# Reading a Nanobody's Grip on a Bacterial tRNA-Stabilizing Factor

## The surface under the binder

What does the binder have to cover? On the target, a basic stretch, Arg11 to Arg15, lies beside a helix carrying Val18, Glu21 and Ala22. Nearby, Ile49, Met51, Val56 and Leu78 offer a greasy patch, with Arg27, Arg54 and Lys69 adding positive charge around it. The target is the RQC P-site tRNA stabilizing factor from Bacteria, which helps deal with stalled ribosomes.

The binder is a nanobody, touching this surface with its three variable loops. Both chains are numbered sequentially as shown. Structures and outcomes alike are computed, not measured: each change in binding reflects how a structure prediction model scores that variant's interface.

Target sequence: MRLDKYLKISRLIKRRTVANEACDAGRVLVNEQQVRASYQVKPGDIIEINMGTRAVRVEVLSVQENVGKNDAPLLYRLLR

Starting design: QVQLVESGGGLVQAGGSLRLSCAVSGRTDIVYIVGWFRQAPGKEREFVAGIDWDDGTIYVADSAKGRFTISRDNAKNSVYLQMDSLKPEDTALYYCAAAPFFFKHLGFLASFYEYWGQGTQVTVSS

Modelled complex:
């Protein structure tokens, strides 16, 4: 699954086009490296998102399609 | 890229009501959530209420539950905080903020909001 799609289905970013822009701007890192929005996400990947004055890191747990809003947080684990 | 302008603050007696407004402009297409925060002198900013910009899902802090109502007017690109049954401890500088990201368990933290208004003062006298 493409990174921009994963960010949308996990409900971390509202729109796929906004997720794509975030990747291009270097606001999203995978395993500590800037990647294209087309990067193929896999379980165990560490996604870091720069959010205002801090960053948030998540571990990818599952790469599934058709996930409801209430189940979207099950796709990842928040890291501290 | 996103601009927020608060209004509606002022002086009110305990038990009174105020309605705060937040006008949202610029790249409103990237906004995920709009939140209200408040900061009393000598304290950290605390979350009051937030609203999902598109679907209208509401999040309210326990301290405001039952007294404060957040709403959105799509035609005016505005978010409102109706504050009823005001108490002196509600006295604070109230900020409107927006974020392009949302984490359900972290959306209460000011550090996740990228865009901020200048704030509007609310003073509740006893």
């Amino acid at each position: 699954m493409r990174l921009d799609k994963y960010l949308k289905i996990s409900r971390l970013i509202k729109r796929r086009t906004v997720a794509n822009e975030a990747c291009d701007a270097g606001r999203v890192l995978v395993n500590e490296q800037q990647v294209r929005a087309s990067y193929q996400v896999k379980p165990g990947d560490i996604i870091e998102i720069n959010m205002g004055t801090r960053a948030v890191r998540v571990e990818v747990l599952s790469v599934q399609e058709n996930v409801g809003k209430n189940d979207a947080p099950l796709l990842y684990r928040l890291l501290r | 890229q996103v601009q927020l302008v608060e209004s509606g603050g002022g002086l009110v007696q305990a038990g009174g009501s105020l309605r705060l407004s937040c006008a949202v402009s610029g790249r409103t297409d990237i906004v995920y959530i709009v939140g209200w925060f408040r900061q009393a002198p000598g304290k950290e900013r605390e979350f009051v209420a937030g609203i999902d910009w598109d679907d209208g899902t509401i999040y309210v802090a326990d301290s405001a539950k039952g007294r404060f109502t957040i709403s959105r007017d799509n035609a005016k690109n505005s978010v409102y905080l109706q504050m009823d049954s005001l108490k002196p401890e509600d006295t604070a500088l109230y900020y409107c903020a927006a974020a392009p990201f949302f984490f359900k368990h972290l959306g209460f933290l000011a550090s996740f909001y990228e865009y901020w208004g200048q704030g509007t003062q609310v003073t509740v006298s006893s």

## The second loop and the lysines

In the starting design, the binder's Asp52 forms salt bridges with the target's Lys14 and Lys69, and its Asp55 pairs with Lys69. The opening round brings two mutations, aspartate 52 to glycine and aspartate 55 to alanine. True or false: this variant binds the target less tightly than the working design does? True, and the predicted loss is large. The model finds no placement it trusts, so new contacts can't be read. Two negative charges facing lysines are gone, which probably matters, though the pair can't be split.

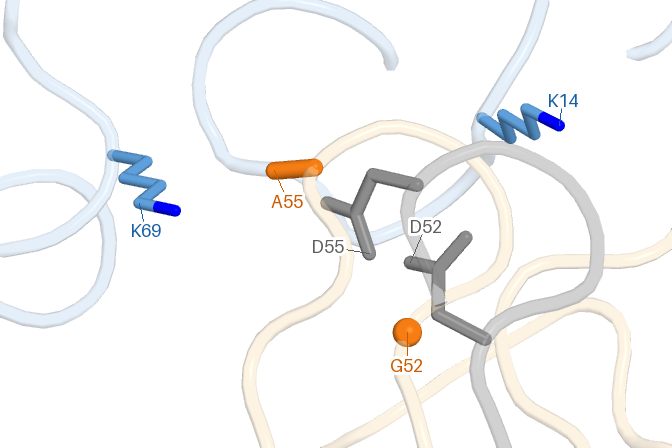
Aspartate 52 to glycine and aspartate 55 to alanine, near target Lys14 and Lys69; old side chains are gray, new ones orange, target residues blue. Only one of the repeated predictions is pictured each time, with dashes for its possible hydrogen bonds; the text goes by what most predictions agree on, which may be fewer bonds.

## From arginine 27 to the third loop

The starting design remains the working design. Its Arg27, in the first loop, forms a salt bridge with the target's Glu21; its Leu106, in the third, packs against Val56 and Leu78. Choose one label for arginine 27 to phenylalanine plus leucine 106 to tyrosine: beneficial, detrimental or neutral? Detrimental, by a wide predicted margin. The complex is modelled without confidence. Phenylalanine can't replace arginine's charge, a likely cost, but tyrosine's share is unknown.

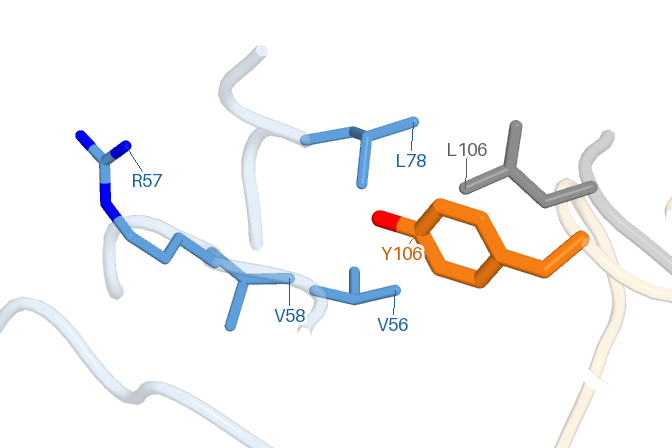
Leucine 106 to tyrosine, laid onto the earlier design's pose, near target Val56, Arg57, Val58 and Leu78.

The binder's Phe102 holds the target's Leu12 through a backbone-to-backbone hydrogen bond, and its Ser111 rests on Arg54. Might a variant with phenylalanine 102 to tyrosine and serine 111 to arginine be expected to bind more poorly? Yes, poorer binding is predicted, and the working design stays put. Again the pose is too uncertain to interpret. One plausible problem is the new arginine's positive charge near Arg54, but the two mutations were made together.

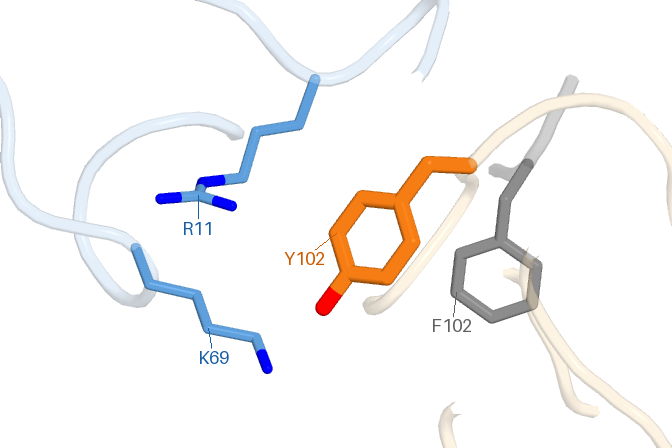
Phenylalanine 102 to tyrosine, near target Arg11 and Lys69.

Pro100 only grazes Leu12, Ile13 and Arg27, while Ser111 still packs on Arg54. Suppose someone swapped in proline 100 to valine and serine 111 to aspartate. Would that be an upgrade for binding? Yes, a predicted upgrade, and both mutations enter the working design. Val100 now packs on Ile13, and Asp111 adds a salt bridge to its packing on Arg54. Elsewhere, Phe103 gains Ile49 while Phe101 gives up Arg27. Opposite charges at 111 and Arg54 probably help, though valine may share the credit.

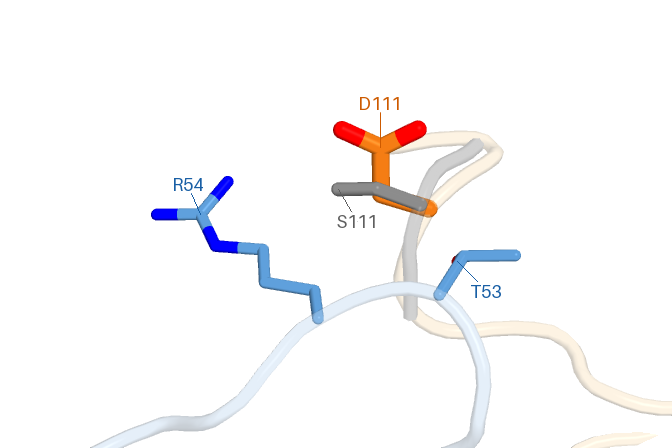
Serine 111 to aspartate, near target Thr53 and Arg54.

## Tyrosine 32, isoleucine 30 and the loop beside them

The binder's Tyr32 lies along Arg11, Leu12, Ile13 and Lys14, and its side chain hydrogen-bonds to the backbone of Arg11. Asp111 keeps its salt bridge with Arg54. Does combining tyrosine 32 to leucine with aspartate 111 to asparagine hurt the binder's binding? Yes, the model expects severe harm, and neither mutation is kept. It offers no reliable pose. Leucine lacks tyrosine's polar hydroxyl and asparagine lacks aspartate's charge; either loss could contribute.

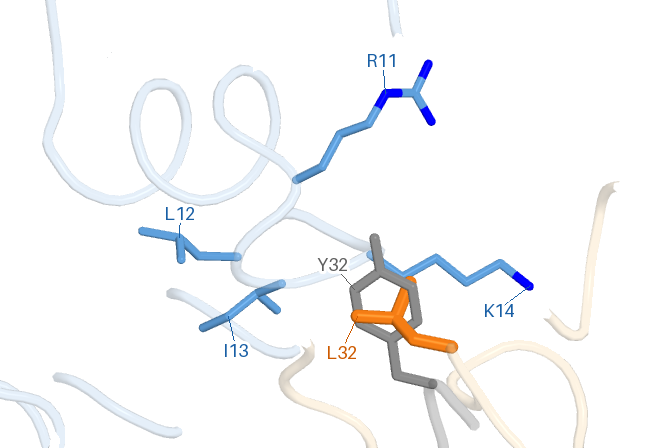
Tyrosine 32 to leucine, near target Arg11, Leu12, Ile13 and Lys14.

Next door, Ile30 packs on the target's Val18, and in the third loop Leu109 just brushes Arg54. Is the variant with isoleucine 30 to methionine and leucine 109 to tyrosine worse at binding than the working design? No, they're predicted to be comparable, so the working design is unchanged. Met30 still covers Val18, Tyr109 finds no lasting partner, and Phe103 loses Leu78. Swapping one greasy side chain for another at 30 probably changes little.

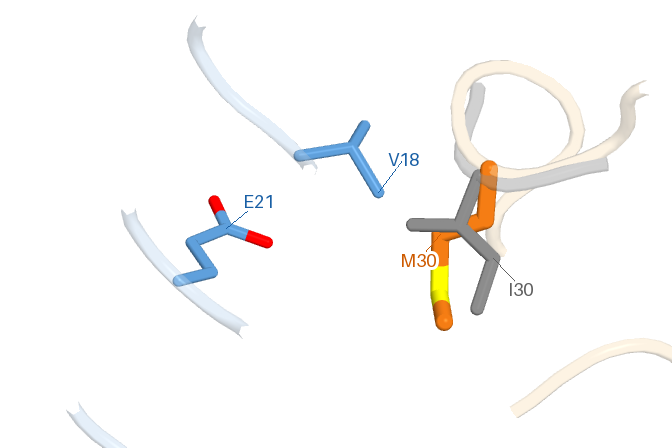
Isoleucine 30 to methionine, near target Val18 and Glu21.

## The phenylalanines of the third loop

Phe112 packs on the target's Met51, Arg54 and Val56, while Arg27 keeps its salt bridge with Glu21. True or false: arginine 27 to glutamate with phenylalanine 112 to isoleucine gives a variant that binds less tightly than the working design? True, with a large predicted drop. No dependable pose emerges. Glutamate at 27 would set negative against negative at Glu21, a likely fault, while isoleucine's effect stays hidden behind it.

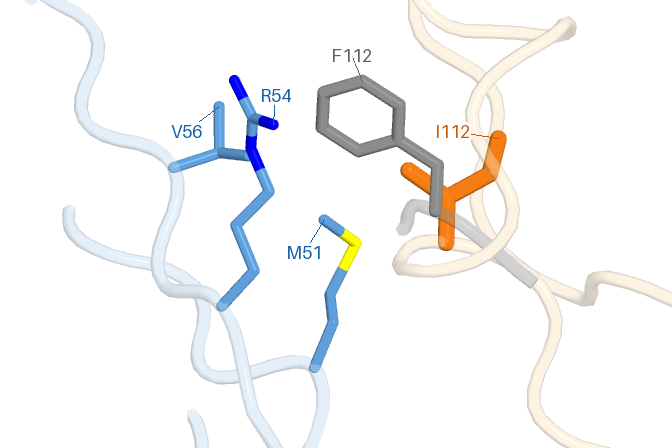
Phenylalanine 112 to isoleucine, near target Met51, Arg54 and Val56.

Phe103 spreads over Leu12, Ile49, Met51, Val56 and Leu78; its neighbor Lys104 has no steady contact. Choose a label for phenylalanine 103 to valine plus lysine 104 to proline: beneficial, detrimental or neutral? Beneficial, according to the prediction, and both are carried forward. Yet Val103 packs only on Leu78, and Pro104 merely skims Pro73 and Tyr76. Phe101 does regain Arg27. The contacts don't clearly explain this gain, nor which mutation supplies it.

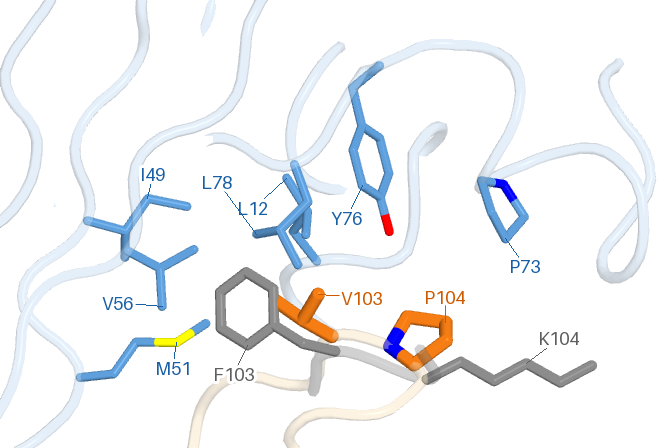
Phenylalanine 103 to valine and lysine 104 to proline, near target Leu12, Ile49, Met51, Val56, Pro73, Tyr76 and Leu78.

## Short side chains, acids and a tryptophan

Ile30 still sits on Val18, and Glu114, late in the third loop, forms a salt bridge with the target's Arg27. Might isoleucine 30 to alanine with glutamate 114 to aspartate be expected to weaken binding? No; the model predicts better binding, and both mutations join the working design. Ala30 still reaches Val18. Asp114 keeps the salt bridge, and its side chain also hydrogen-bonds to the backbone of Gly52. That added polar contact may help, though alanine could matter too. Val100 also packs on Ile13.

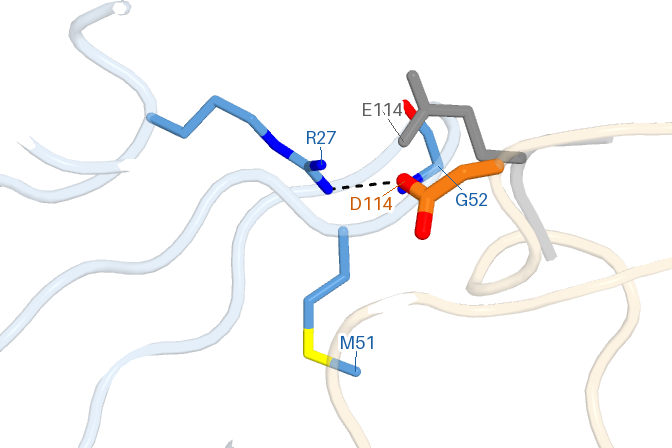
Glutamate 114 to aspartate, near target Arg27, Met51 and Gly52.

Asp54, in the second loop, packs on Lys14 and forms a salt bridge with Arg15. Phe102 keeps its backbone bond to Leu12. Suppose someone swapped in aspartate 54 to tryptophan and phenylalanine 102 to isoleucine. Would that be an upgrade? No, a steep predicted downgrade, and both are dropped. Trp54 packs on Lys14 and Arg15, Ile102 keeps the backbone bond, and Asp55 gains a salt bridge with Lys14. The missing negative charge at 54 is a reasonable suspect, but the pairing leaves doubt.

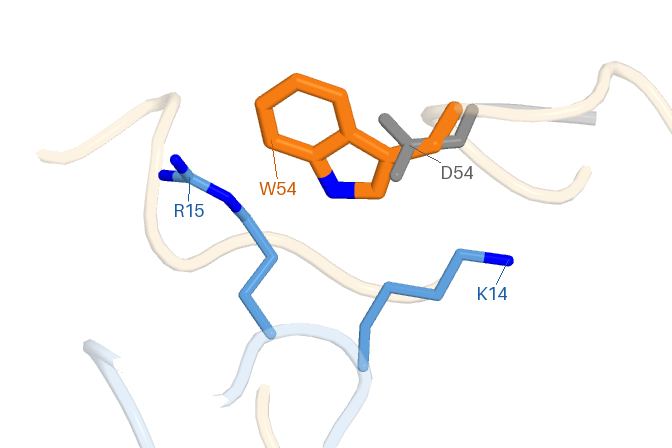
Aspartate 54 to tryptophan, near target Lys14 and Arg15.

## Phenylalanine 101 and valine 31

Phe101 packs on the target's Ile13, Ala22, Arg27, Ile49 and Met51. Does phenylalanine 101 to valine, made alone, hurt binding? Yes, binding is predicted to be worse, and phenylalanine stays. Val101 keeps Ile13, Ile49 and Met51 but loses Ala22 and Arg27. Nearby, Val100 lets go of Ile13, Val103 of Met51, and Asp111 of a backbone hydrogen bond to Thr53. Valine is probably too small to fill the aromatic ring's place.

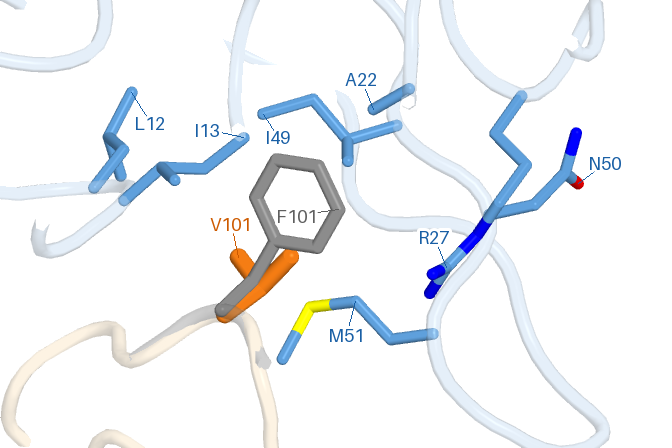
Phenylalanine 101 to valine, near target Leu12, Ile13, Ala22, Arg27, Ile49, Asn50 and Met51.

Val31, in the first loop, makes only glancing contact with Lys14. Is the valine 31 to isoleucine variant worse at binding than the working design? No, the two are predicted to be about equal, and valine is retained. Ile31 lightly touches Lys14 and Arg15. A slightly larger greasy side chain at the margin seems to have little to act on.

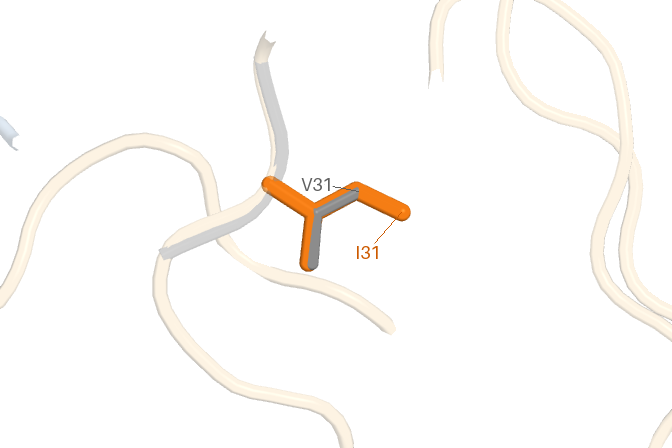
Valine 31 to isoleucine, with no target residue close enough to be drawn.

## The first loop along the basic stretch

Ala30 packs on Val18, and Tyr32 has both its packing from Arg11 to Lys14 and its hydrogen bond to Arg11's backbone. True or false: alanine 30 to isoleucine with tyrosine 32 to phenylalanine binds less tightly than the working design? True, by prediction, so neither is adopted. Ile30 still covers Val18, and Phe32 keeps all of the packing but not the hydrogen bond. Asp54 even gains a salt bridge with Lys14. The lost hydrogen bond is a likely cause, though isoleucine may contribute.

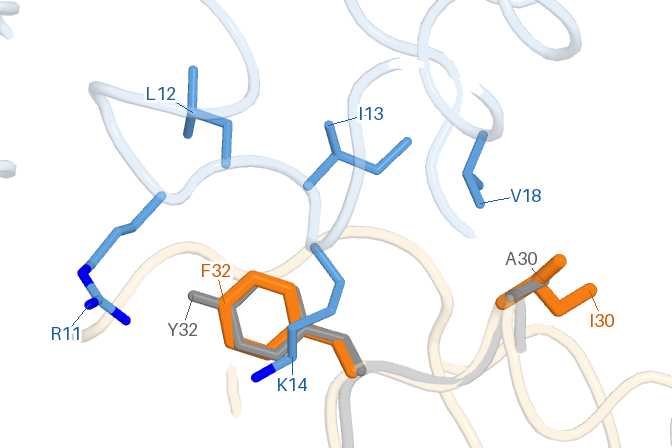
Tyrosine 32 to phenylalanine and alanine 30 to isoleucine, near target Arg11, Leu12, Ile13, Lys14 and Val18.

And tyrosine 32 to asparagine on its own, replacing that same packing and hydrogen bond: beneficial, detrimental or neutral? Detrimental, and strongly so in the model; tyrosine remains. Asn32 hydrogen-bonds to the backbone of Leu12 but packs only on Lys14, and Val100 loses Ile13. A small polar side chain probably can't stand in for the broad ring.

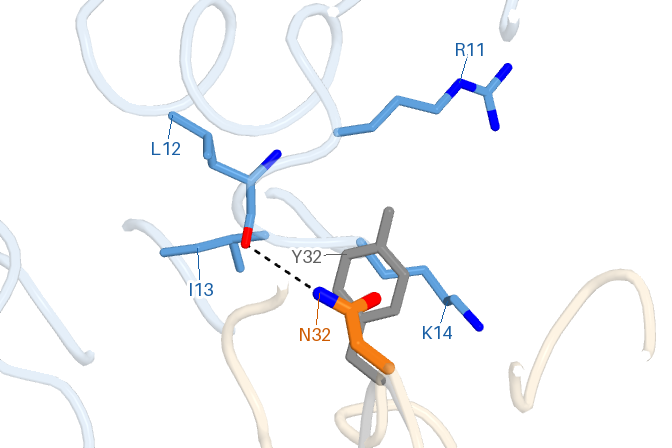
Tyrosine 32 to asparagine, near target Arg11, Leu12, Ile13 and Lys14.

## Positions 112 and 101 in the greasy patch

Phe112 packs on Met51, Arg54 and Val56. Might phenylalanine 112 to valine, by itself, be expected to bind more poorly? No; better binding is predicted, and valine enters the working design. Val112 keeps Met51 and Arg54 but leaves Val56, while Asp54 gains a salt bridge with Lys14. That extra charge pairing may contribute, but the contacts at 112 itself don't account for the gain.

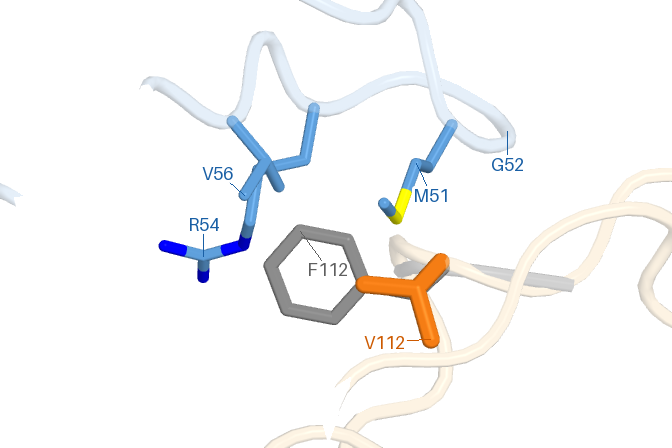
Phenylalanine 112 to valine, near target Met51, Gly52, Arg54 and Val56.

Phe101 now packs on Ile13, Ala22, Arg27, Val28, Ile49 and Met51, and Leu109 still grazes Arg54. Suppose someone swapped in phenylalanine 101 to leucine and leucine 109 to isoleucine. An upgrade? No, a large predicted downgrade, and the working design stands. The new pose can't be trusted. Losing the aromatic ring at 101 is the likelier problem, but the mutations aren't separated.

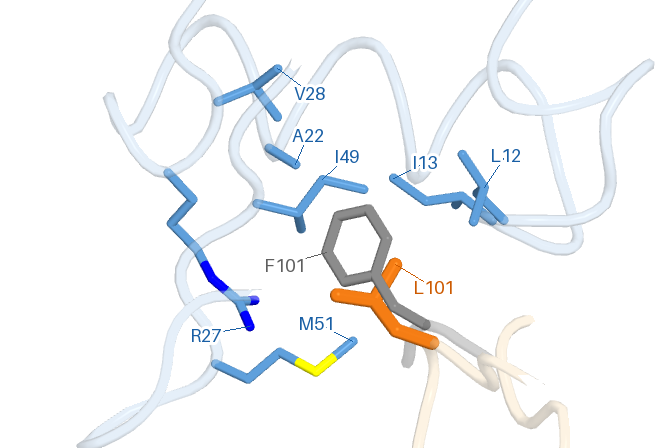
Phenylalanine 101 to leucine, near target Leu12, Ile13, Ala22, Arg27, Val28, Ile49 and Met51.

## The whole interface

The best design overall is therefore the one completed by phenylalanine 112 to valine. It is predicted to bind far better than the starting design; whether it binds in reality is unknown.

Final design: QVQLVESGGGLVQAGGSLRLSCAVSGRTDAVYIVGWFRQAPGKEREFVAGIDWDDGTIYVADSAKGRFTISRDNAKNSVYLQMDSLKPEDTALYYCAAAVFFVPHLGFLADVYDYWGQGTQVTVSS

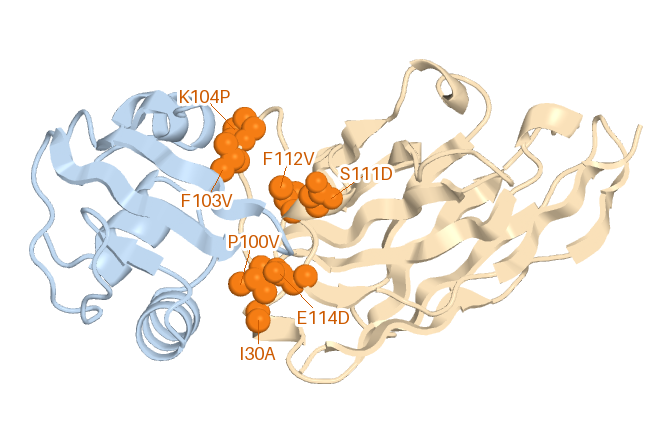
The whole final complex, target pale blue and binder pale orange, with side chains that differ from the start as orange spheres.

What, then, does this target want from a binder? The predictions favor acids over its basic rim: Asp52, Asp54 and Asp55 facing Lys14, Arg15 and Lys69, Asp111 facing Arg54, and Asp114 facing Arg27. The changes that removed acids at these positions all came in pairs, so their separate weights are uncertain. At binder position 27, a positive side chain suits Glu21; phenylalanine and glutamate both coincided with large losses, each alongside another mutation.

Tyrosine at 32 has firmer support: asparagine alone is predicted to be much worse, and leucine and phenylalanine fare badly in pairs. It supplies both a ring and a hydrogen bond. Phenylalanine at 101 fills the greasy patch, and valine alone is predicted to weaken it. Bigger isn't always better, though: valine at 112 is favored on its own, while valine at 103 and alanine at 30 are favored only as parts of pairs. Position 31 seems tolerant.

What do the predictions advise against? Giving up acids near the target's lysines and arginines, placing a positive charge at 111 or a negative one at 27, and trimming the rings at 32 and 101.